Designing an antibody Fv against a Herbaspirillum DUF86 domain-containing protein

Target, with residues written unprefixed: MLNSHAQDIASRYMLIVTRLAEMAGANLIVGDLVRAATRNCLVAMHAAGAECAEIRRWVGGLIGEHISSSAIPNARAMDTWVNARNHMEFLLFIEEHDELAGRAGFNAQRAKTFH

Starting Fv, with heavy (H:) and light (L:) chains each numbered sequentially: VH: EVKLEESGGGLVQPGGSMKLSCAASGFYFSYSSMDWVRQSPEKGLEWVAEIESSSFDYAIHYAESVKGRFTVSRDDSKSSVYLQMNSLRAEDTGIYYCSGDSSDYWGQGTLVTVSA VL: QVVLTQSPGIMSASPGEKVTITCSASSSVYFLYWFQQKPGTSPKLWIYSNEFLASGVPARFRGSGSGTSYSLTISRMEAEDAATYYCQQSVYSPKTFGGGTKLEIK

Computed backbone of the complex, before any changes:
Amino acid sequence: MLNSHAQDIASRYMLIVTRLAEMAGANLIVGDLVRAATRNCLVAMHAAGAECAEIRRWVGGLIGEHISSSAIPNARAMDTWVNARNHMEFLLFIEEHDELAGRAGFNAQRAKTFH
Amino acid sequence: EVKLEESGGGLVQPGGSMKLSCAASGFYFSYSSMDWVRQSPEKGLEWVAEIESSSFDYAIHYAESVKGRFTVSRDDSKSSVYLQMNSLRAEDTGIYYCSGDSSDYWGQGTLVTVSA
Amino acid sequence: QVVLTQSPGIMSASPGEKVTITCSASSSVYFLYWFQQKPGTSPKLWIYSNEFLASGVPARFRGSGSGTSYSLTISRMEAEDAATYYCQQSVYSPKTFGGGTKLEIK
Repeated sequence: MLNSHAQDIASRYMLIVTRLAEMAGANLIVGDLVRAATRNCLVAMHAAGAECAEIRRWVGGLIGEHISSSAIPNARAMDTWVNARNHMEFLLFIEEHDELAGRAGFNAQRAKTFH
Repeated sequence: EVKLEESGGGLVQPGGSMKLSCAASGFYFSYSSMDWVRQSPEKGLEWVAEIESSSFDYAIHYAESVKGRFTVSRDDSKSSVYLQMNSLRAEDTGIYYCSGDSSDYWGQGTLVTVSA
Repeated sequence: QVVLTQSPGIMSASPGEKVTITCSASSSVYFLYWFQQKPGTSPKLWIYSNEFLASGVPARFRGSGSGTSYSLTISRMEAEDAATYYCQQSVYSPKTFGGGTKLEIK
């Protein structure tokens, strides 16, 4: 069960991606921001004690529910949500592989981001 | 250790064509966006093009000055990005850099000279 | 397109002086980046997302600003800081750089 601190981090991430999707819908370039926000979310949730499987289920579920139930106004905004989910899955796969091999996980130097 | 290495520059006449390559190693290339940036004394640093990762459906953006003449592409199996330049003009002269992962990594650059 | 205007174009500073370089945007940008370039080398990311130092950048550097007004500050100039500094925005297409500020040591 995902703890409440990690749930709060995930909720803030969802607000950030909502803003990035709005920017993409207005033809701004957001790819680097989506990658940074996603990495920072996963690093913070992991530091709060969430395991990769819990993060995948919780954040992936939130994104999936948003995509399914929300009126996303255009293709670029929709792509932003799909890209965020795809990048999250990539980062979690790499982290799980590194943990099984005994290597250090998420790069903390790249955790700093916008708000 | 991250490395980006551009190649393929040289001298070319106006109207000619040239293809630049950038070979990458030491980071997760397949999941990073890649940019081409050029530099000249007259214009300083000038962004040329971006190609996104597979996670972003390889979305491409170009500077207006190169649209229709330049084509960016990537080959994730070779960790390489390319810039096909056609209908070259004197104004395209400069050092061409590839950069990756939110401009964290830059290659050494390759010189392109467009002169009669 | 978003035009980034750097000021000054060229400046000199003695060792130990405080240095401030500015970058003004023609419209509000979300995040501003700074690059350092020395002759014969490629640009290096120096400050990202307005204020965060890239890996290996000395603590004497600071980035600040929001909206249309940004600055890079060196609290005490050192000889190795002599370089050209460029600002960049990357969320509006086309991505744009400032014209550069050449910082020389006296």

Nothing here is measured in a lab: every structure and outcome comes from prediction.

Step 1. What does L:S55→Q, in CDR-L2, do to the starting design?

Result: The predicted effect is neutral, and the start remains the incumbent, the best design so far. Serine has no lasting target contact, while the longer glutamine lies against R110 to no evident benefit.

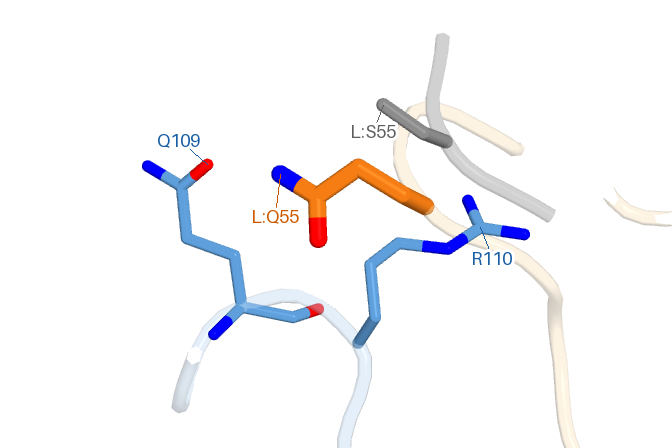
L:S55→Q beside target Q109 and R110, with old side chains gray, new ones orange and target residues blue. Here and below, any dashes link polar atoms that lie close in one sampled model; a bond that most other predictions lack is treated as absent in the text.

Step 2. What if L:S55→Q is combined with H:S53→T in CDR-H2?

Result: The pair scores above the start and becomes the incumbent. Neither serine had a steady contact; now H:T53 grazes R35 and N83, and L:Q55 grazes R110. Nearby, H:S55 packs against N83, and H:F56 trades V34 and R35 for D79 and T80. Since the glutamine alone was neutral, the branched threonine may help by resettling its loop, though it is never tried alone.

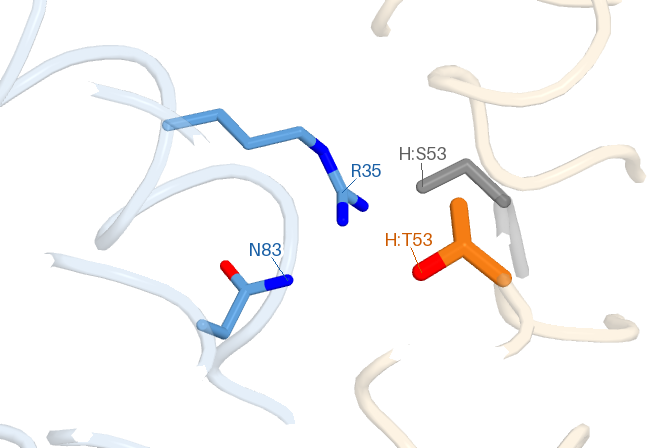
H:S53→T with target R35 and N83.

Step 3. How do H:Y28→V in CDR-H1 and L:F31→L in CDR-L1 fare together?

Result: They are computed to be strongly unfavorable. In the incumbent, H:Y28 rests on F90 and I94, and L:F31 on L33 and F114. The variant has no reliable pose. Smaller side chains may cover these hydrophobic patches poorly, but neither replacement can be singled out.

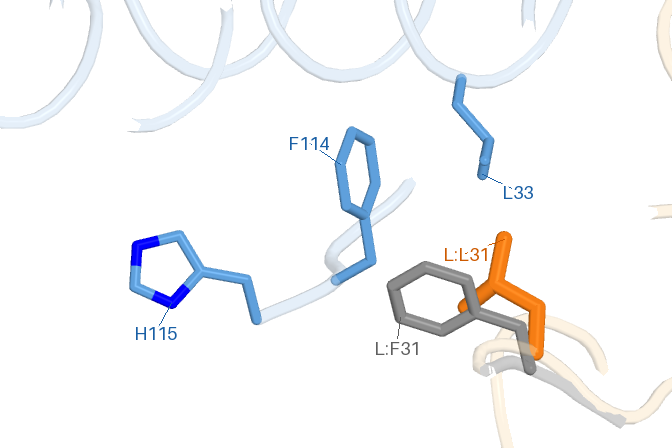
L:F31→L, laid onto the incumbent's pose, with target L33, F114 and H115.

Step 4. What follows from H:E52→M in CDR-H2?

Result: The predicted effect is strongly negative. The glutamate forms a salt bridge with R35, which uncharged methionine cannot make, and the complex is no longer modelled with confidence. This lone replacement suggests that the charge pair anchors the interface.

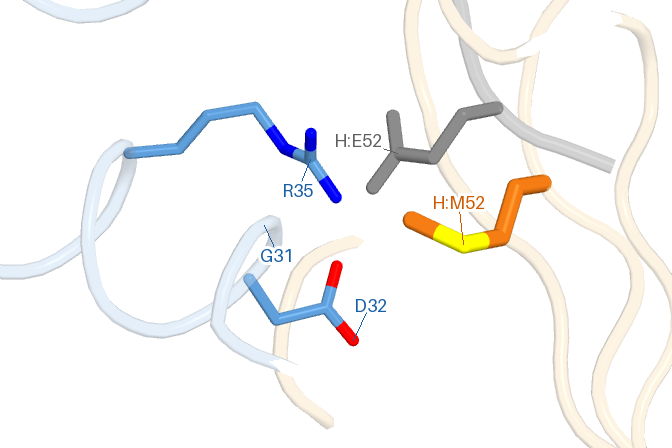
H:E52→M with target G31, D32 and R35.

Step 5. How does H:Y31→L, in CDR-H1, compare?

Result: It scores far below the incumbent. Tyrosine packs against F90; leucine keeps that contact and adds H87. Elsewhere L:E51 and L:F52 reach H115, while H:F56 leaves D79. These changes do not clearly explain the drop, though short, branched leucine may fit F90 less well.

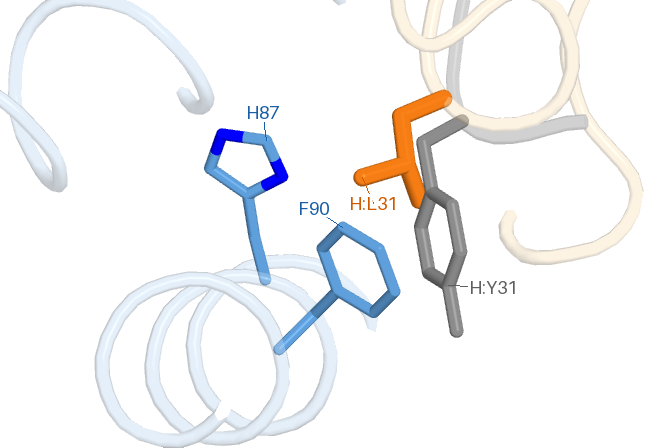
H:Y31→L with target H87 and F90.

Step 6. What is the effect of L:V91→T in CDR-L3?

Result: It is computed to be unfavorable. Both residues touch L28 and form a backbone-to-backbone hydrogen bond with I29, so the contacts offer no explanation. Threonine exchanges a methyl for a hydroxyl, which probably suits these hydrophobic surroundings less.

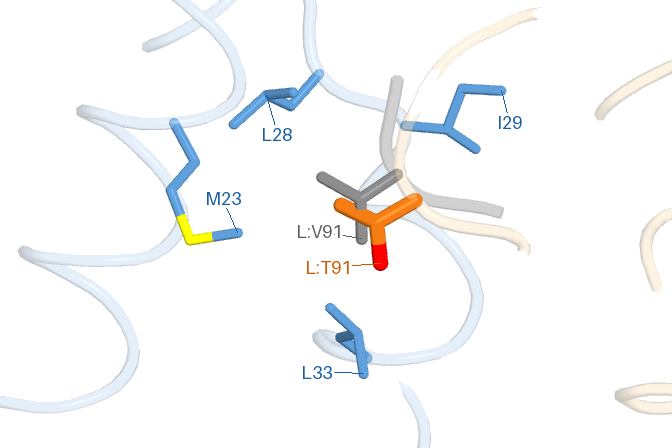
L:V91→T with target M23, L28, I29 and L33.

Step 7. What happens with H:F56→M in CDR-H2 plus L:Y30→M in CDR-L1?

Result: The pair scores about level with the incumbent, which stays. H:M56 retains D79 and N83 but gives up the phenylalanine's G31 and T80. L:M30 retains M23 but loses L28. Flexible, hydrophobic methionine seems an adequate substitute for these rings, unless opposite effects cancel.

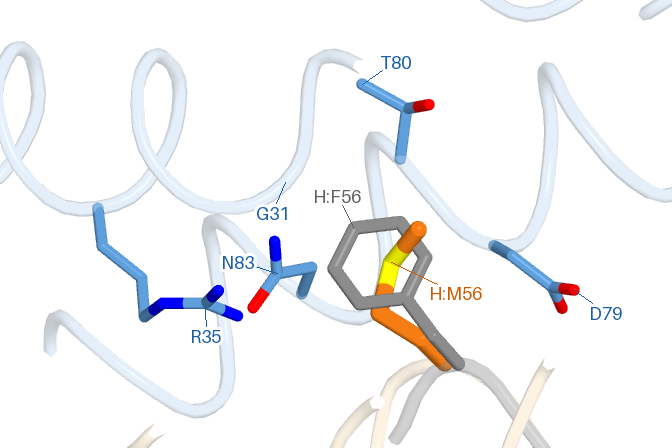
H:F56→M with target G31, R35, D79, T80 and N83.

Step 8. Where does H:S55→Y in CDR-H2, with H:D101→I in CDR-H3, leave the design?

Result: Far below the incumbent. H:S55 touches N83 and hydrogen-bonds to N86, whereas tyrosine only leans on N86. H:D101 brushes K112, and isoleucine finds no steady partner. The pose shifts, and the H:D104 salt bridge to K112 and the L:F52 contact with T113 disappear. Added bulk or lost charge could be responsible.

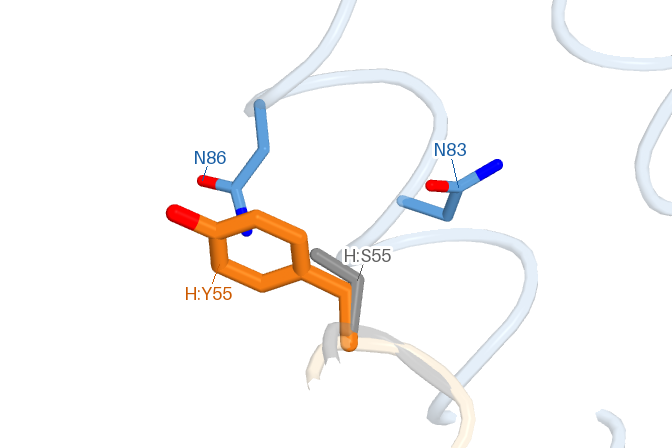
H:S55→Y with target N83 and N86.

Step 9. What does H:F56→Y do by itself?

Result: The predicted effect is negligible, so phenylalanine stays. Tyrosine keeps G31 and N83 while losing D79 and T80, and the H:S55–N83 and L:V91–L28 contacts also lapse. As with methionine, position H:56 appears tolerant when a sizeable side chain still reaches N83.

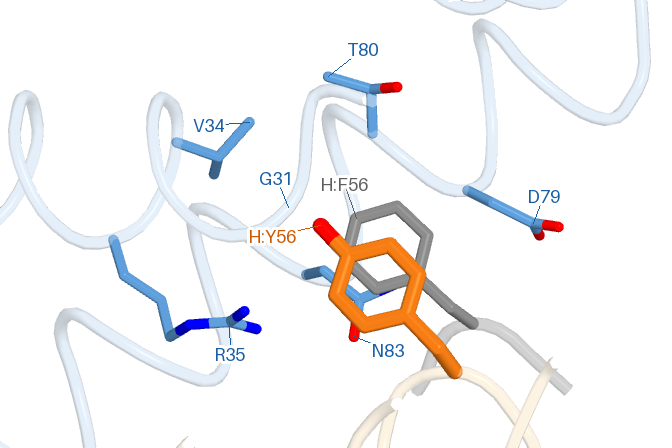
H:F56→Y with target G31, V34, R35, D79, T80 and N83.

Step 10. How does H:Y31→R fare alongside H:S102→N in CDR-H3?

Result: The combination is computed to be favorable and becomes the incumbent. Arginine packs against F90 as tyrosine did, perhaps using a reach that leucine lacks. Like the serine, H:N102 touches and hydrogen-bonds to D32, but through a backbone bond. The pose shifts, bringing L:F31 and L:V91 onto M23. The gain comes despite losses, including the H:S33 hydrogen bond to R35, and despite acidic H:D35 nearing D32. Neither replacement can be credited alone.

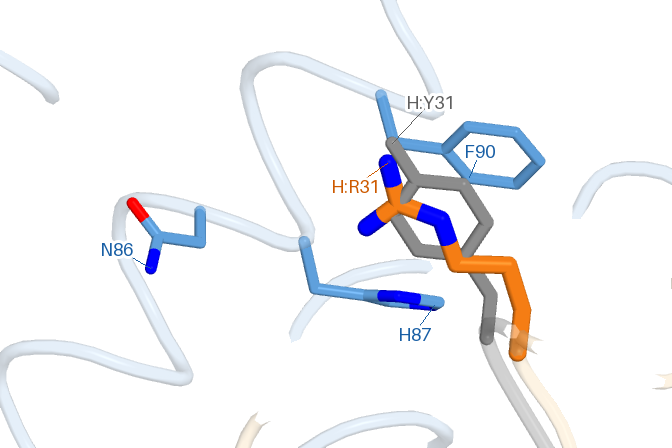
H:Y31→R with target N86, H87 and F90.

Step 11. What comes of H:S33→I in CDR-H1 with H:E50→Y in CDR-H2?

Result: The predicted effect is sharply negative. H:S33 hydrogen-bonds to D32, and H:E50 sits near that same negative charge. Removing the glutamate could ease repulsion, but isoleucine has no hydroxyl and both new residues are bulkier. No dependable pose emerges, so crowding or the lost bond is only a possible cause.

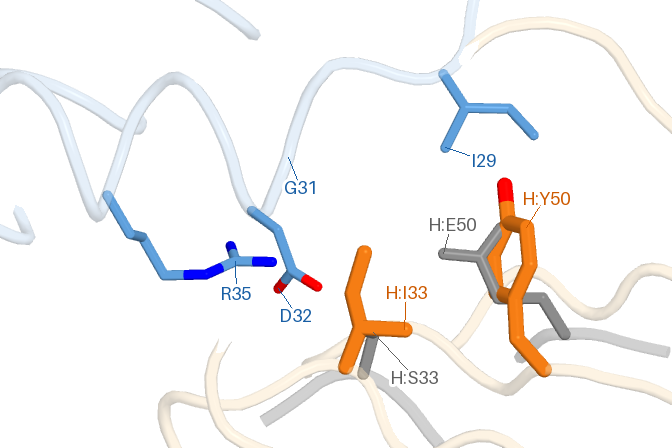
H:S33→I and H:E50→Y with target I29, G31, D32 and R35.

Step 12. What about H:Y28→F together with L:F31→W?

Result: This variant scores far below the incumbent. H:F28 still meets F90 and I94, and L:W31 keeps the phenylalanine's current partners, L20, M23 and L33. Only the H:N102 backbone hydrogen bond to D32 goes, which hardly explains so large a fall. Retaining aromatic rings is apparently not enough; the missing hydroxyl or the larger ring may matter.

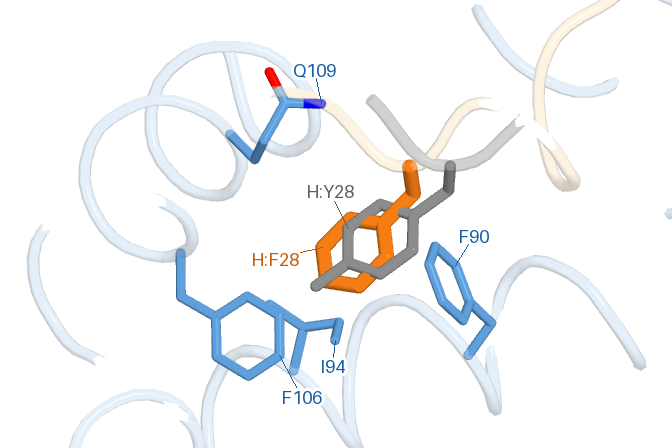
H:Y28→F with target F90, I94, F106 and Q109.

Step 13. How does L:F31→L do when paired with L:S90→G in CDR-L3?

Result: The pair is computed to be very unfavorable. Leucine holds L33 but loses L20 and M23, while glycine, like serine, just skims I29. The pose moves, L:Y48 and L:F52 gain K112 and T113, and H:N102 loses its backbone bond to D32. An underfilled hydrophobic patch is plausible, though glycine could also loosen its loop.

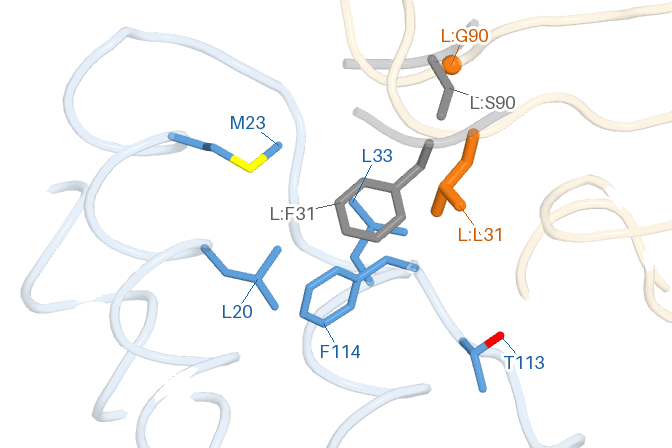
L:F31→L and L:S90→G with target L20, M23, L33, T113 and F114.

Step 14. What is the outcome of H:Y28→E with L:F31→V?

Result: A strongly negative predicted effect, with the pose left uncertain. Charged glutamate replaces the ring covering F90 and I94, and small valine replaces the ring spanning L20, M23 and L33. Either could be a poor match for its hydrophobic partners.

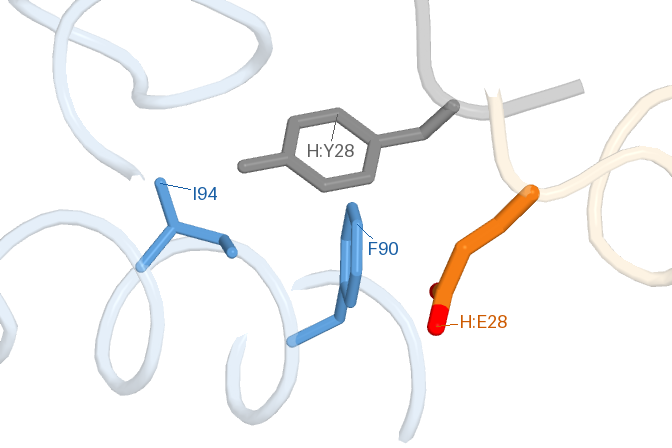
H:Y28→E with target F90 and I94.

Step 15. What does L:S49→M, in CDR-L2, bring?

Result: It scores above the incumbent and is kept. Serine scarcely reaches L33, whereas methionine packs against it. L:Y33 also joins L33, L:Y48 meets A36, and H:S33 regains its hydrogen bond to R35. The longer nonpolar side chain probably fills spare room beside this target helix.

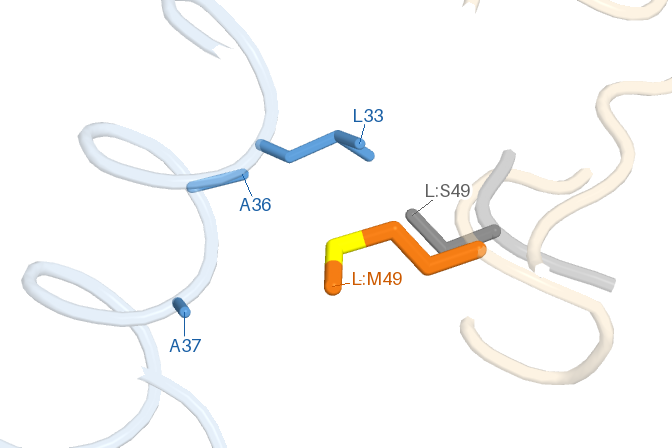
L:S49→M with target L33, A36 and A37.

The overall best design carries H:Y31→R, H:S53→T, H:S102→N, L:S49→M and L:S55→Q. It scores far above the start, with a confidently predicted interface.

Final sequence: VH: EVKLEESGGGLVQPGGSMKLSCAASGFYFSRSSMDWVRQSPEKGLEWVAEIETSSFDYAIHYAESVKGRFTVSRDDSKSSVYLQMNSLRAEDTGIYYCSGDNSDYWGQGTLVTVSA VL: QVVLTQSPGIMSASPGEKVTITCSASSSVYFLYWFQQKPGTSPKLWIYMNEFLAQGVPARFRGSGSGTSYSLTISRMEAEDAATYYCQQSVYSPKTFGGGTKLEIK

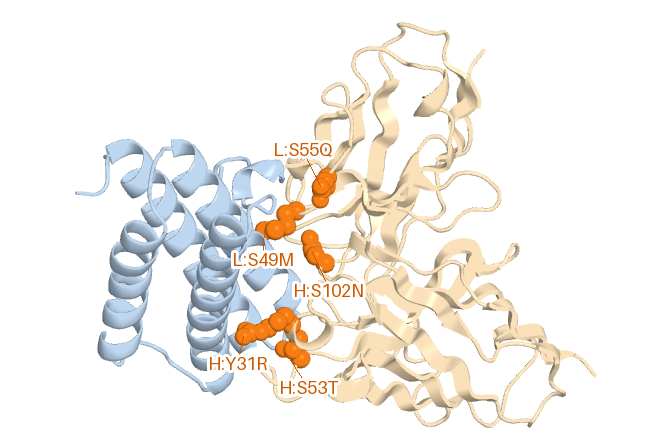
The final complex, with the target pale blue, the binder pale orange and side chains differing from the start as orange spheres.

For this target, the predictions favor polar partners at D32 and R35: an acid at H:52 for the salt bridge, and compact hydrogen-bonding residues at H:33 and H:102. The patch formed by L20, M23, L28 and L33 favors nonpolar cover from L:F31, L:M49 and L:V91, whose backbone also bonds to I29. Around F90 and I94, they favor tyrosine at H:28 and a long side chain, arginine or tyrosine, at H:31. H:56 and L:30 appear more forgiving.

The single replacements argue against removing the H:52 charge, leucine at H:31 and threonine at L:91. Changing H:Y28 or L:F31, or adding bulk at H:33, H:50 or H:55, also fares badly, although that evidence comes only from paired replacements.